Design review of a minibinder against a deazaflavin-dependent oxidoreductase

The target was a bacterial deazaflavin-dependent oxidoreductase of the nitroreductase family.

Target sequence: MMHLSTTTSCRWYGALLVSLCLFGGAPAATTWAQTEKPVTKADLEQVANESNVEITTIGRKSGKPHTKPIWFVYDQGHLYLQAGREGKTDWYQNLKKDPQLTLKIATLTFTGKAQFIDEAKETERIHNLFKQKYLAARVAGAVGSSIGHGRAVEVVLPVQ

Starting binder, 63 residues in three helices: STEEEIEEAVKFIYELLFYVYANSNDEEYEKDLAEFKKFTEKLDPELFEEAQARVEEYKAQQQ

Co-folded model of the target and the binder:
């Protein structure tokens, strides 16, 4: 193998651009810094049955990332979360200050923004989605009063 | 079968333990866990221990 590893990143065999390694002065490195591919409905459907999502929020006091695994539900293009303890969880309170978040479900990672759901009928609908997915939500209340009846959040995904 | 019923019960307790972990702030977690354990020990302490072991396995994999 030719070790072009020192000059390389270049896909030289038919790579017409091998010698055009783009660097920081090159817009490609800056432009690529986090151009995020849009997550698709098909992507979400593939991971809808996963038990947990890792949510990353911006710590409201520290300004640093705060990551925690939580429950989630996917329903027909919509992603929902719920926060127990009347919304007093750190991740929910972090979103109240800065609604930008990152989700990781299995190998799928993407960003979105929190939309807080306060309307009672929609909250009840979302609670029922959680009860369909999680046995513990269906029998919640026997061991803790608000389990499965948390404050609902929709994750709004970037359009494009 | 009895084995299937035990697995479903462990999965139920596991989901509840995970919900407590996910919904407790760091400074409240030990208190919330103790309250949950108090209830589940009345039901079946062996199932609680198995479910807690699965939670600890999950936490270890997050390293």
């Amino acid at each position: 193998m030719m070790h072009l590893s020192t000059t390389t990143s270049c896909r030289w065999y038919g790579a017409l651009l091998v010698s055009l390694c783009l660097f920081g002065g090159a817009p490609a490195a800056t432009t690529w810094a986090q151009t995020e591919k849009p997550v698709t409905k098909a992507d979400l459907e593939q991971v809808a049955n996963e038990s947990n999502v890792e949510i990353t929020t911006i710590g409201r006091k520290s300004g640093k990332p705060h990551t925690k695994p939580i429950w989630f539900v996917y329903d027909q293009g919509h992603l929902y979360l719920q926060a127990g303890r009347e919304g007093k969880t750190d991740w929910y309170q972090n979103l109240k200050k800065d609604p930008q978040l990152t989700l990781k479900i299995a190998t799928l990672t993407f960003t979105g923004k929190a939309q807080f759901i306060d309307e009672a009928k929609e909250t009840e609908r979302i609670h029922n989605l959680f009860k369909q997915k999680y046995l513990a939500a269906r029998v919640a209340g026997a061991v803790g009063s608000s389990i499965g009846h948390g404050r609902a959040v929709e994750v709004v995904l970037p359009v494009q | 079968s009895t084995e299937e019923e035990i697995e479903e019960a462990v999965k139920f307790i596991y989901e509840l333990l995970f919900y407590v972990y996910a919904n407790s702030n760091d400074e409240e977690y030990e208190k919330d866990l103790a309250e949950f354990k108090k209830f589940t020990e009345k039901l079946d302490p062996e199932l609680f221990e198995e479910a807690q072991a699965r939670v600890e396995e999950y936490k270890a994999q997050q390293q």

The site on the target combined a hydrophobic patch (L135, A136, V139 and I147), a stretch from K68 to W71 that was mostly strand, and a more polar region from G84 to D90. The starting binder met it mainly through helix 1. All structures and binding effects described here were computed by prediction, and none was measured in a laboratory. Each step edited the best design so far, called the reference.

Step 1. K11I, Y21F and N23Q changed helix 1. Binder K11 had no lasting contact, Y21 met target K68 and P69, and N23 hydrogen-bonded to the backbone of target G84. Given these edits, the variant was expected to fall short of the reference in binding. It could not be placed reliably on the target, leaving the cause open.

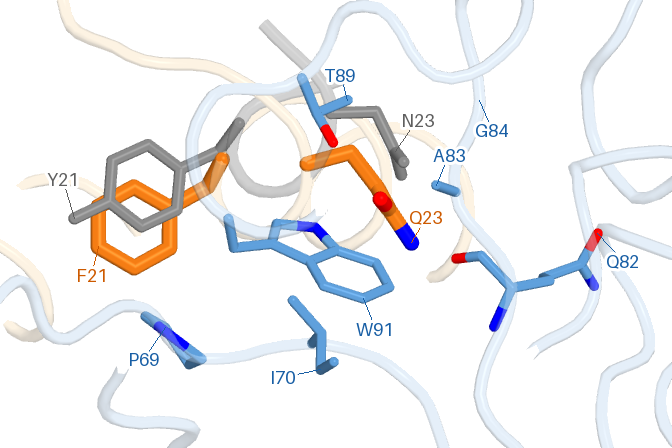
N23Q and Y21F on the earlier pose near target P69, G84 and T89, with old side chains gray, new ones orange and target residues blue. Here and below, any dashes link polar atoms that lie close in one sampled model; some don't hold up in repeat predictions, and the text doesn't count them.

Step 2. E7K and F12Y accompanied N23Q. Binder E7 lay outside the interface, F12 rested on target L135, A136 and V139, and N23 on target G84 and T89. Incorporating the three was predicted to reduce affinity. No dependable pose emerged to show which edit mattered.

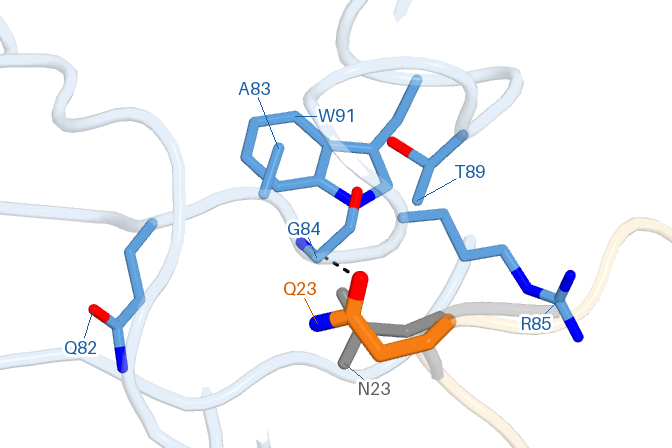
N23Q among target Q82, G84, R85 and W91.

Step 3. F12Y, Y19F and A22Y altered binder residues that lay, respectively, against the target's hydrophobic patch, its W71 and I147, and its I70. Scoring the variant suggested poorer predicted binding. Its placement was uncertain, though tyrosine may have been too large for the space alanine had filled.

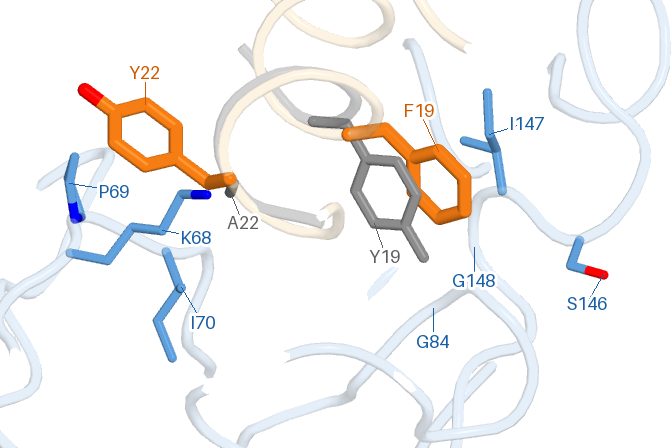
Y19F and A22Y on the earlier pose, with target P69, I70 and I147.

Step 4. E15F and L16D were combined with N23Q. Binder E15 and N23 had bonded to the target backbone at A136 and G84, while L16 touched target A136 and I147. The variant, modelled with the target, was seemingly a weaker binder. The pose was unresolved, but losing a hydrogen-bonding group and putting a charge against nonpolar residues were both plausible costs.

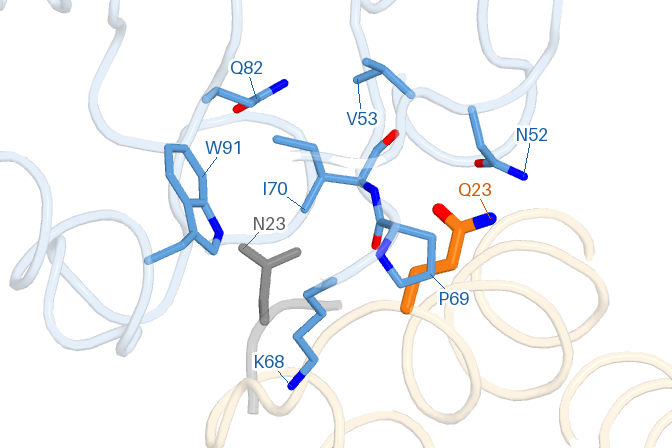
N23Q on the earlier pose, with target I70, Q82 and W91.

Step 5. A22I, N23Y and F36W enlarged binder side chains that had touched target I70, G84 and V143, respectively. In this variant, the predicted interaction was weakened. No reliable arrangement was found, and crowding was only a possible explanation.

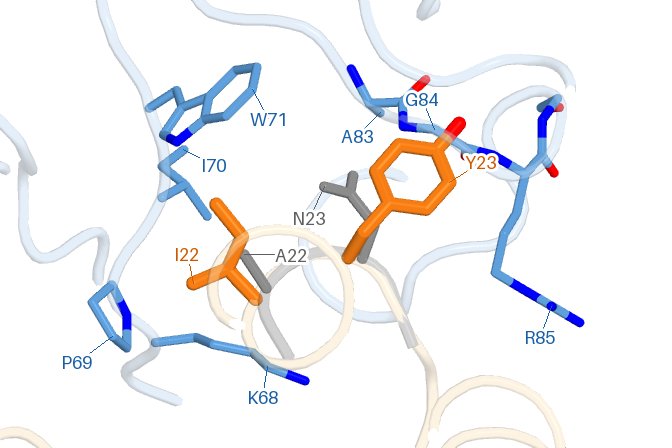
N23Y and A22I on the earlier pose, beside target I70, A83 and G84.

Step 6. E8K, E15K and E28A replaced three binder glutamates. E8 had no regular partner, E15 bonded to target A136, and E28 grazed target R85. Carrying these edits, the modelled complex appeared less stable than the reference. Its geometry was uncertain. The shift toward positive charge may have suited a site bearing lysine and arginine poorly.

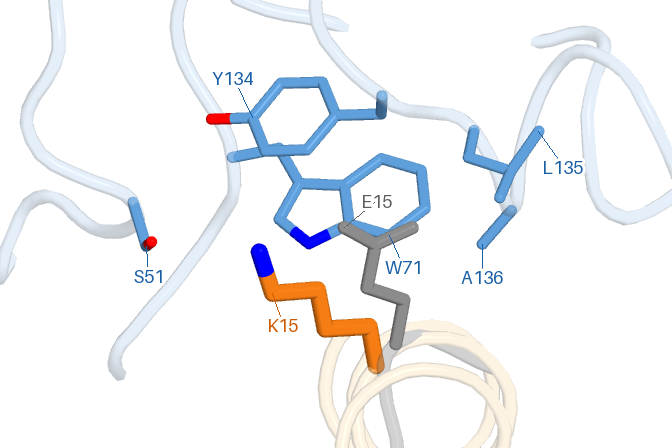
E15K with target W71, Y134, L135 and A136.

Step 7. V10R and V20I changed helix 1 residues without lasting target contacts, and Q62F changed a helix 3 residue that brushed target E54. Given these edits, the variant was expected to surpass the reference in binding by a wide margin, and all three were carried forward. The pose shifted, and binder F62 settled on target T67. Binder K11 now reached target K133 and L135, and binder E28 met target R85, while R10 and I20 stayed off the interface. The ring probably extended the packed surface, although its contribution was not isolated.

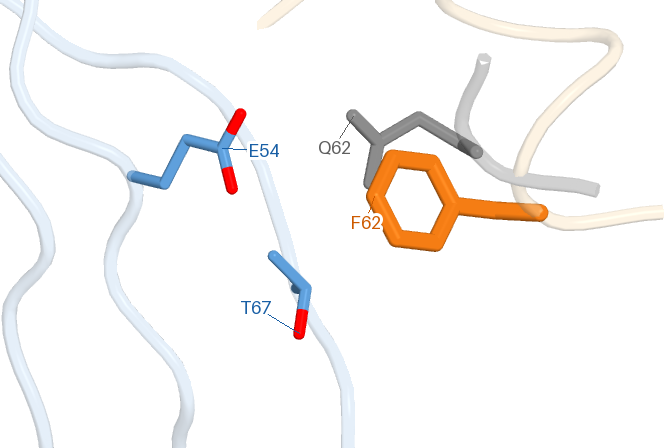
Q62F near target E54 and T67, with the old binder laid onto the new pose.

Step 8. E8T, A22I and F39L were applied. Binder E8 had skimmed target L135, A22 sat against target I70, and F39 had no steady partner. Incorporating them was predicted to reduce affinity sharply. The binder moved, with I22 bonding through backbone to target K68 and L39 reaching target V143. However, binder E15 and Y21 lost their backbone bonds to target W71 and K68. Bulk at position 22 may have displaced helix 1.

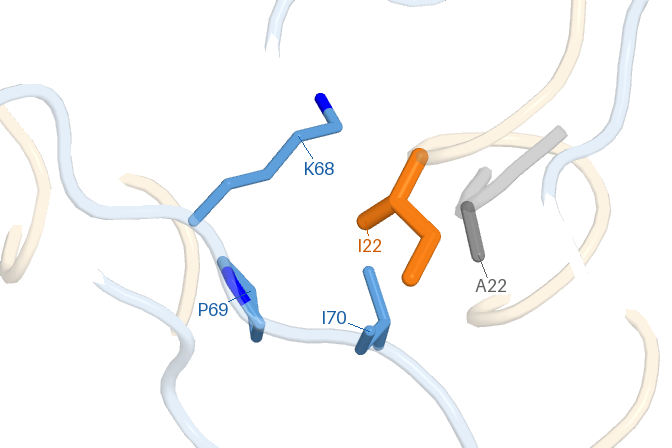
A22I beside target K68, P69 and I70, with the old binder laid onto the new pose.

Step 9. K11D, F18Q and N23H altered helix 1. Binder K11 had engaged target K133 and L135, F18 covered target N52 and P69, and N23 met target G84, R85 and T89. Scoring them suggested much poorer predicted binding. No trustworthy pose resulted, so lost aromatic packing at position 18 was just one candidate cause.

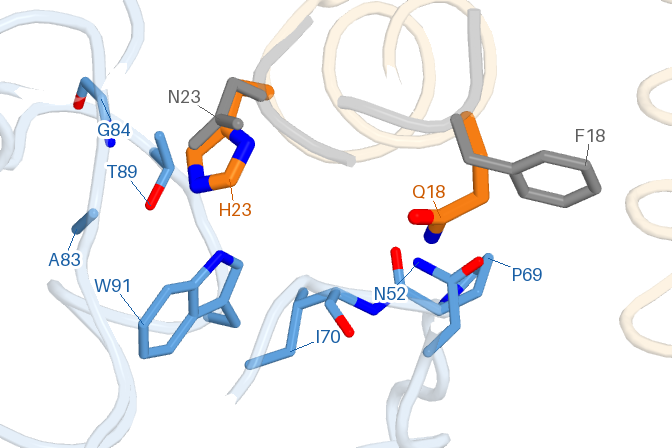
N23H and F18Q on the earlier pose, with target N52, P69, G84 and T89.

Step 10. K11I, A22G and N23Q came together. Binder K11 had contacted target K133 and L135, A22 target I70, and N23 the target loop around G84. The variant, modelled in complex, was seemingly a stronger binder and became the reference. In a shifted pose, binder I11 lay on target L135 and G22 made a backbone hydrogen bond with target W91. Binder Q23 bonded to the backbone of target Q82 and G84 and rested on A83, while binder N25 gained contacts along target K88 to D90. Since N23Q had lost in each earlier combination, always beside alanine, glycine may have made room for the longer amide.

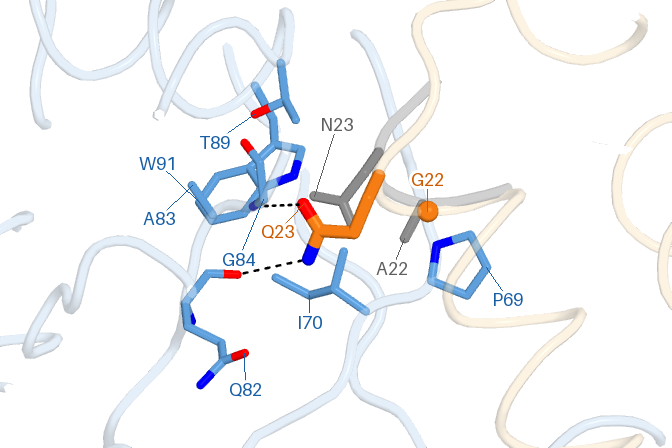
N23Q and A22G near target Q82, G84 and W91, with the old binder laid onto the new pose.

Step 11. F12Y, Q23H and Y58P were introduced. Binder F12 had covered the hydrophobic patch, Q23 bonded to target Q82 and G84, and Y58 leaned on target E54 and P69. In this variant, the computed interaction was greatly weakened. The pose was uncertain. Proline could have disrupted helix 3, and histidine may not have reproduced glutamine's bonds.

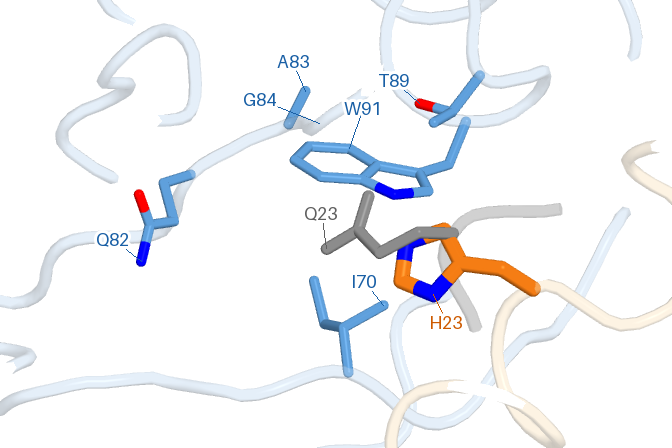
Q23H among target Q82, A83, G84 and W91.

Step 12. E15F, L16M and Y19F changed the middle of helix 1. Binder E15 had hydrogen-bonded with target W71, L135 and A136, L16 grazed target A136 and I147, and Y19 lay against target W71 and I147. Carrying these edits, the modelled complex appeared far less stable than the reference. It had no dependable pose, but phenylalanine's inability to replace the glutamate's side-chain bonds was a likely contributor.

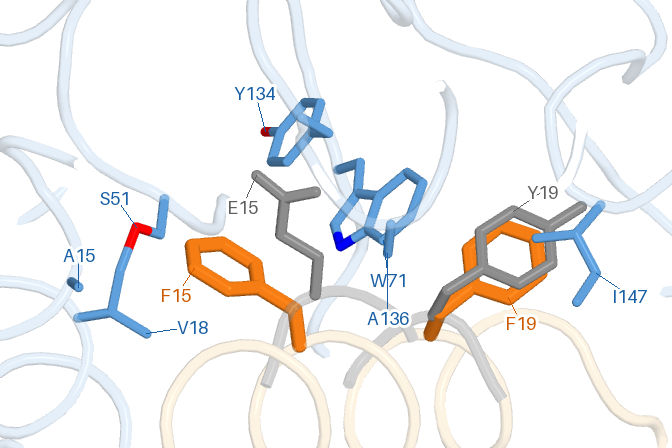
E15F and Y19F with target W71, Y134, A136 and I147.

Step 13. I11K, G22A and F62Q restored starting residues where the binder had contacted target L135, W91 and T67, respectively. Given these reversions, the variant was expected to fall far short of the reference in binding. Binder K11 and Q62 only brushed the target, A22 returned to target I70 in place of the W91 bond, and binder N25 lost its bonds to target K88 and D90. This supported the value of binder I11, G22 and F62 as a group, without separating them.

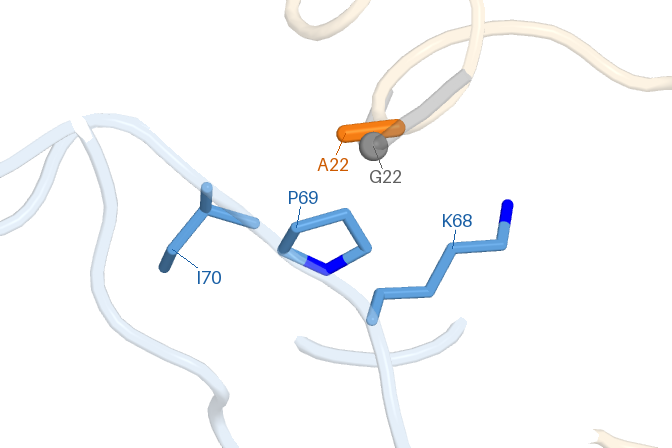
G22A beside target K68, P69 and I70.

Step 14. I11W, N25H and D26M were combined. Binder I11 had touched target L135, N25 bonded to the backbone of target K88 and D90, and D26 formed a salt bridge with target K68. Incorporating them was predicted to lower affinity substantially. The pose changed, leaving binder W11 skimming target S51, H25 against target R85, and M26 without a partner. Losing the salt bridge and the packing at position 11 may both have mattered.

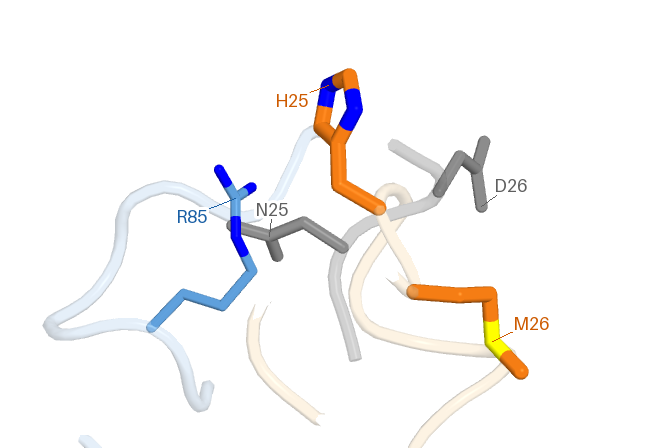
N25H and D26M with target R85, the old binder laid onto the new pose.

Step 15. I6L and E7K changed binder residues away from the interface, while F12Y changed the ring on target L135, A136 and V139. Scoring them suggested better predicted binding, and the variant became the reference. Binder Y12 kept the same partners, and L6 and K7 gained none. Binder E28 regained target R85, while N25 lost its bonds to target K88 and D90. These contacts did not clearly explain the gain, but they suggested that earlier losses involving F12Y had depended on the accompanying residues.

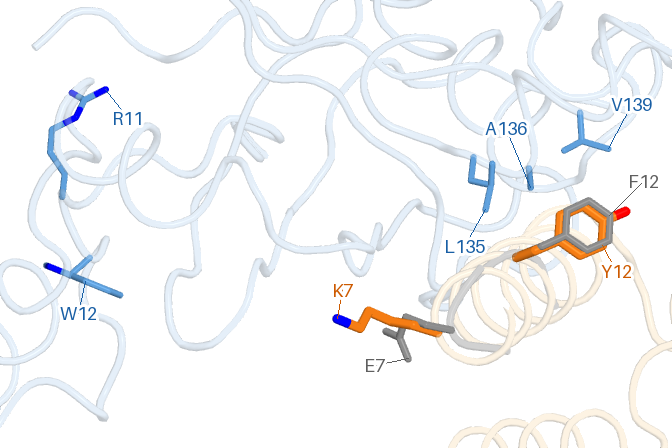
F12Y and E7K with target R11, W12, L135, A136 and V139.

Step 16. L16E, E28D and Y58F altered each helix. Binder L16 had rested on target I147, E28 formed a salt bridge with target R85, and Y58 hydrogen-bonded to target E54. In this variant, the predicted interaction was markedly weakened. Binder E16 and D28 made only glancing contact, and F58 kept its packing but lost the hydrogen bond. Charge beside a nonpolar patch, a shorter acid and a missing hydroxyl could each have contributed. The return of binder N25's bonds did not compensate.

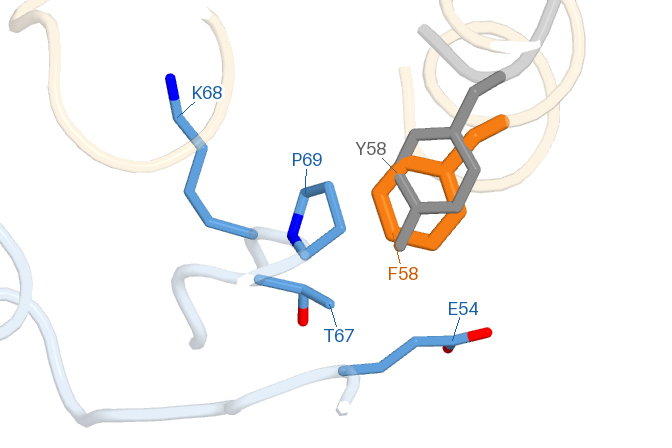
Y58F with target E54, T67, K68 and P69.

Step 17. K7E, Q23N and F62Q reinstated starting residues. Binder K7 had no steady partner, Q23 bonded to target Q82, G84 and W91, and F62 lay on target T67. Carrying these edits, the modelled complex appeared much less stable than the reference. Binder N23 bonded only to target G84, and Q62 scarcely reached target T67, although binder N25 again recovered its bonds. The shorter amide and the missing ring were the likeliest causes.

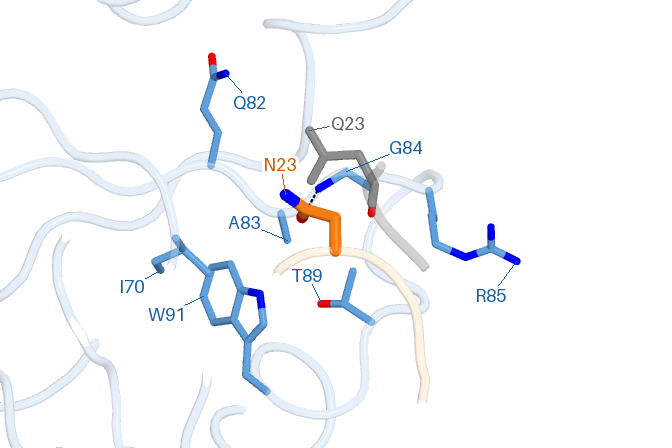
Q23N among target Q82, G84, T89 and W91.

Step 18. Y12R, L16M and Q23W were applied. Binder Y12 and L16 had covered the hydrophobic patch, and Q23 sat among target Q82, G84, T89 and W91. The variant, modelled with the target, was seemingly a far weaker binder. Its position was unreliable. Arginine probably suited the patch poorly, and tryptophan may have been too bulky to replace glutamine.

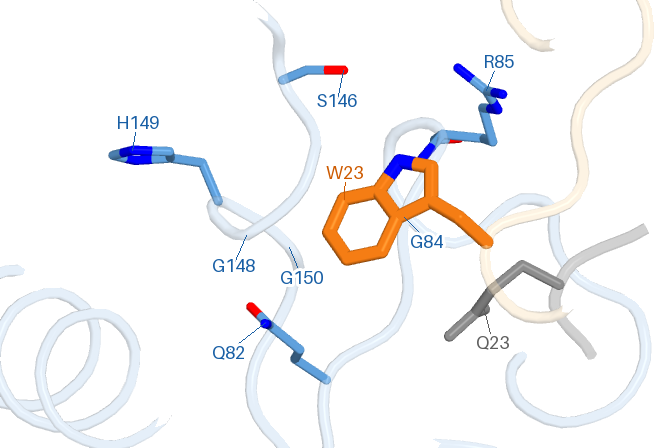
Q23W with target Q82, G84, R85 and G148.

Step 19. Y21F, E28K and D32S were combined. Binder Y21 had met target K68 and P69, while E28 and D32 both formed salt bridges with target R85. Given these edits, the variant was expected to bind far less well than the reference. No credible pose emerged, but removing both acids and placing lysine near the arginine offered a reasonable explanation.

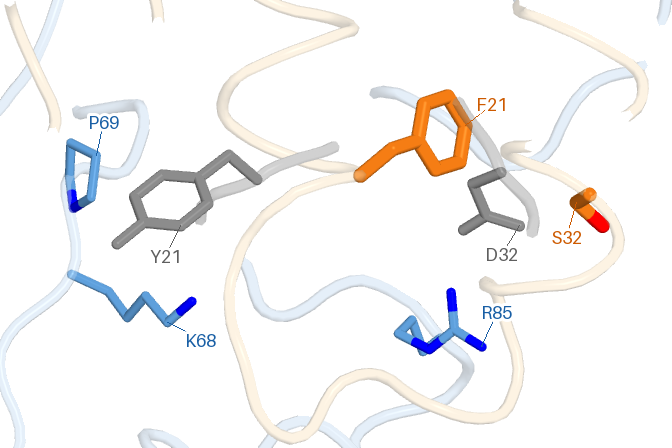
Y21F and D32S on the earlier pose, with target K68, P69 and R85.

The best design overall came from step 15 and carried I6L, E7K, V10R, K11I, F12Y, V20I, A22G, N23Q and Q62F. It was predicted to bind far better than the start, with a confidently modelled interface.

Final sequence: STEEELKEARIYIYELLFYIYGQSNDEEYEKDLAEFKKFTEKLDPELFEEAQARVEEYKAQFQ

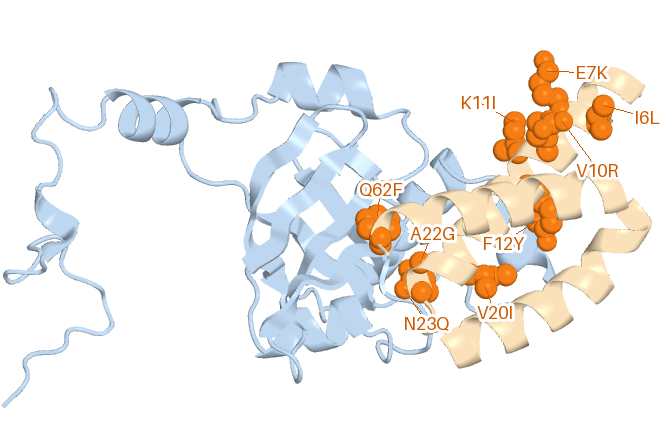
The whole final complex, with the target pale blue, the binder pale orange and side chains that differ from the start as orange spheres.

The predictions favored a binder whose first helix carried most of the interface. Nonpolar or aromatic side chains at binder positions 11, 12, 16 and 19 covered the target's hydrophobic patch and W71, rings at 18 and 21 lay on target P69, and glutamate at 15 bonded to the target backbone. Glycine at binder position 22 with glutamine at 23 was the preferred pairing for reaching target Q82, G84 and W91. The other helices supplied acids at 28 and 32 for target R85, tyrosine at 58 for target E54, and phenylalanine at 62 for target T67.

The predictions disfavored variants with bulk at binder position 22, rings at 23, charge at 12 or 16, proline at 58, or loss of the acids at 15, 26, 28 and 32. Extra bonds from binder N25 did not consistently track better predicted binding. Because every step combined edits, each preference for a single position remained an inference.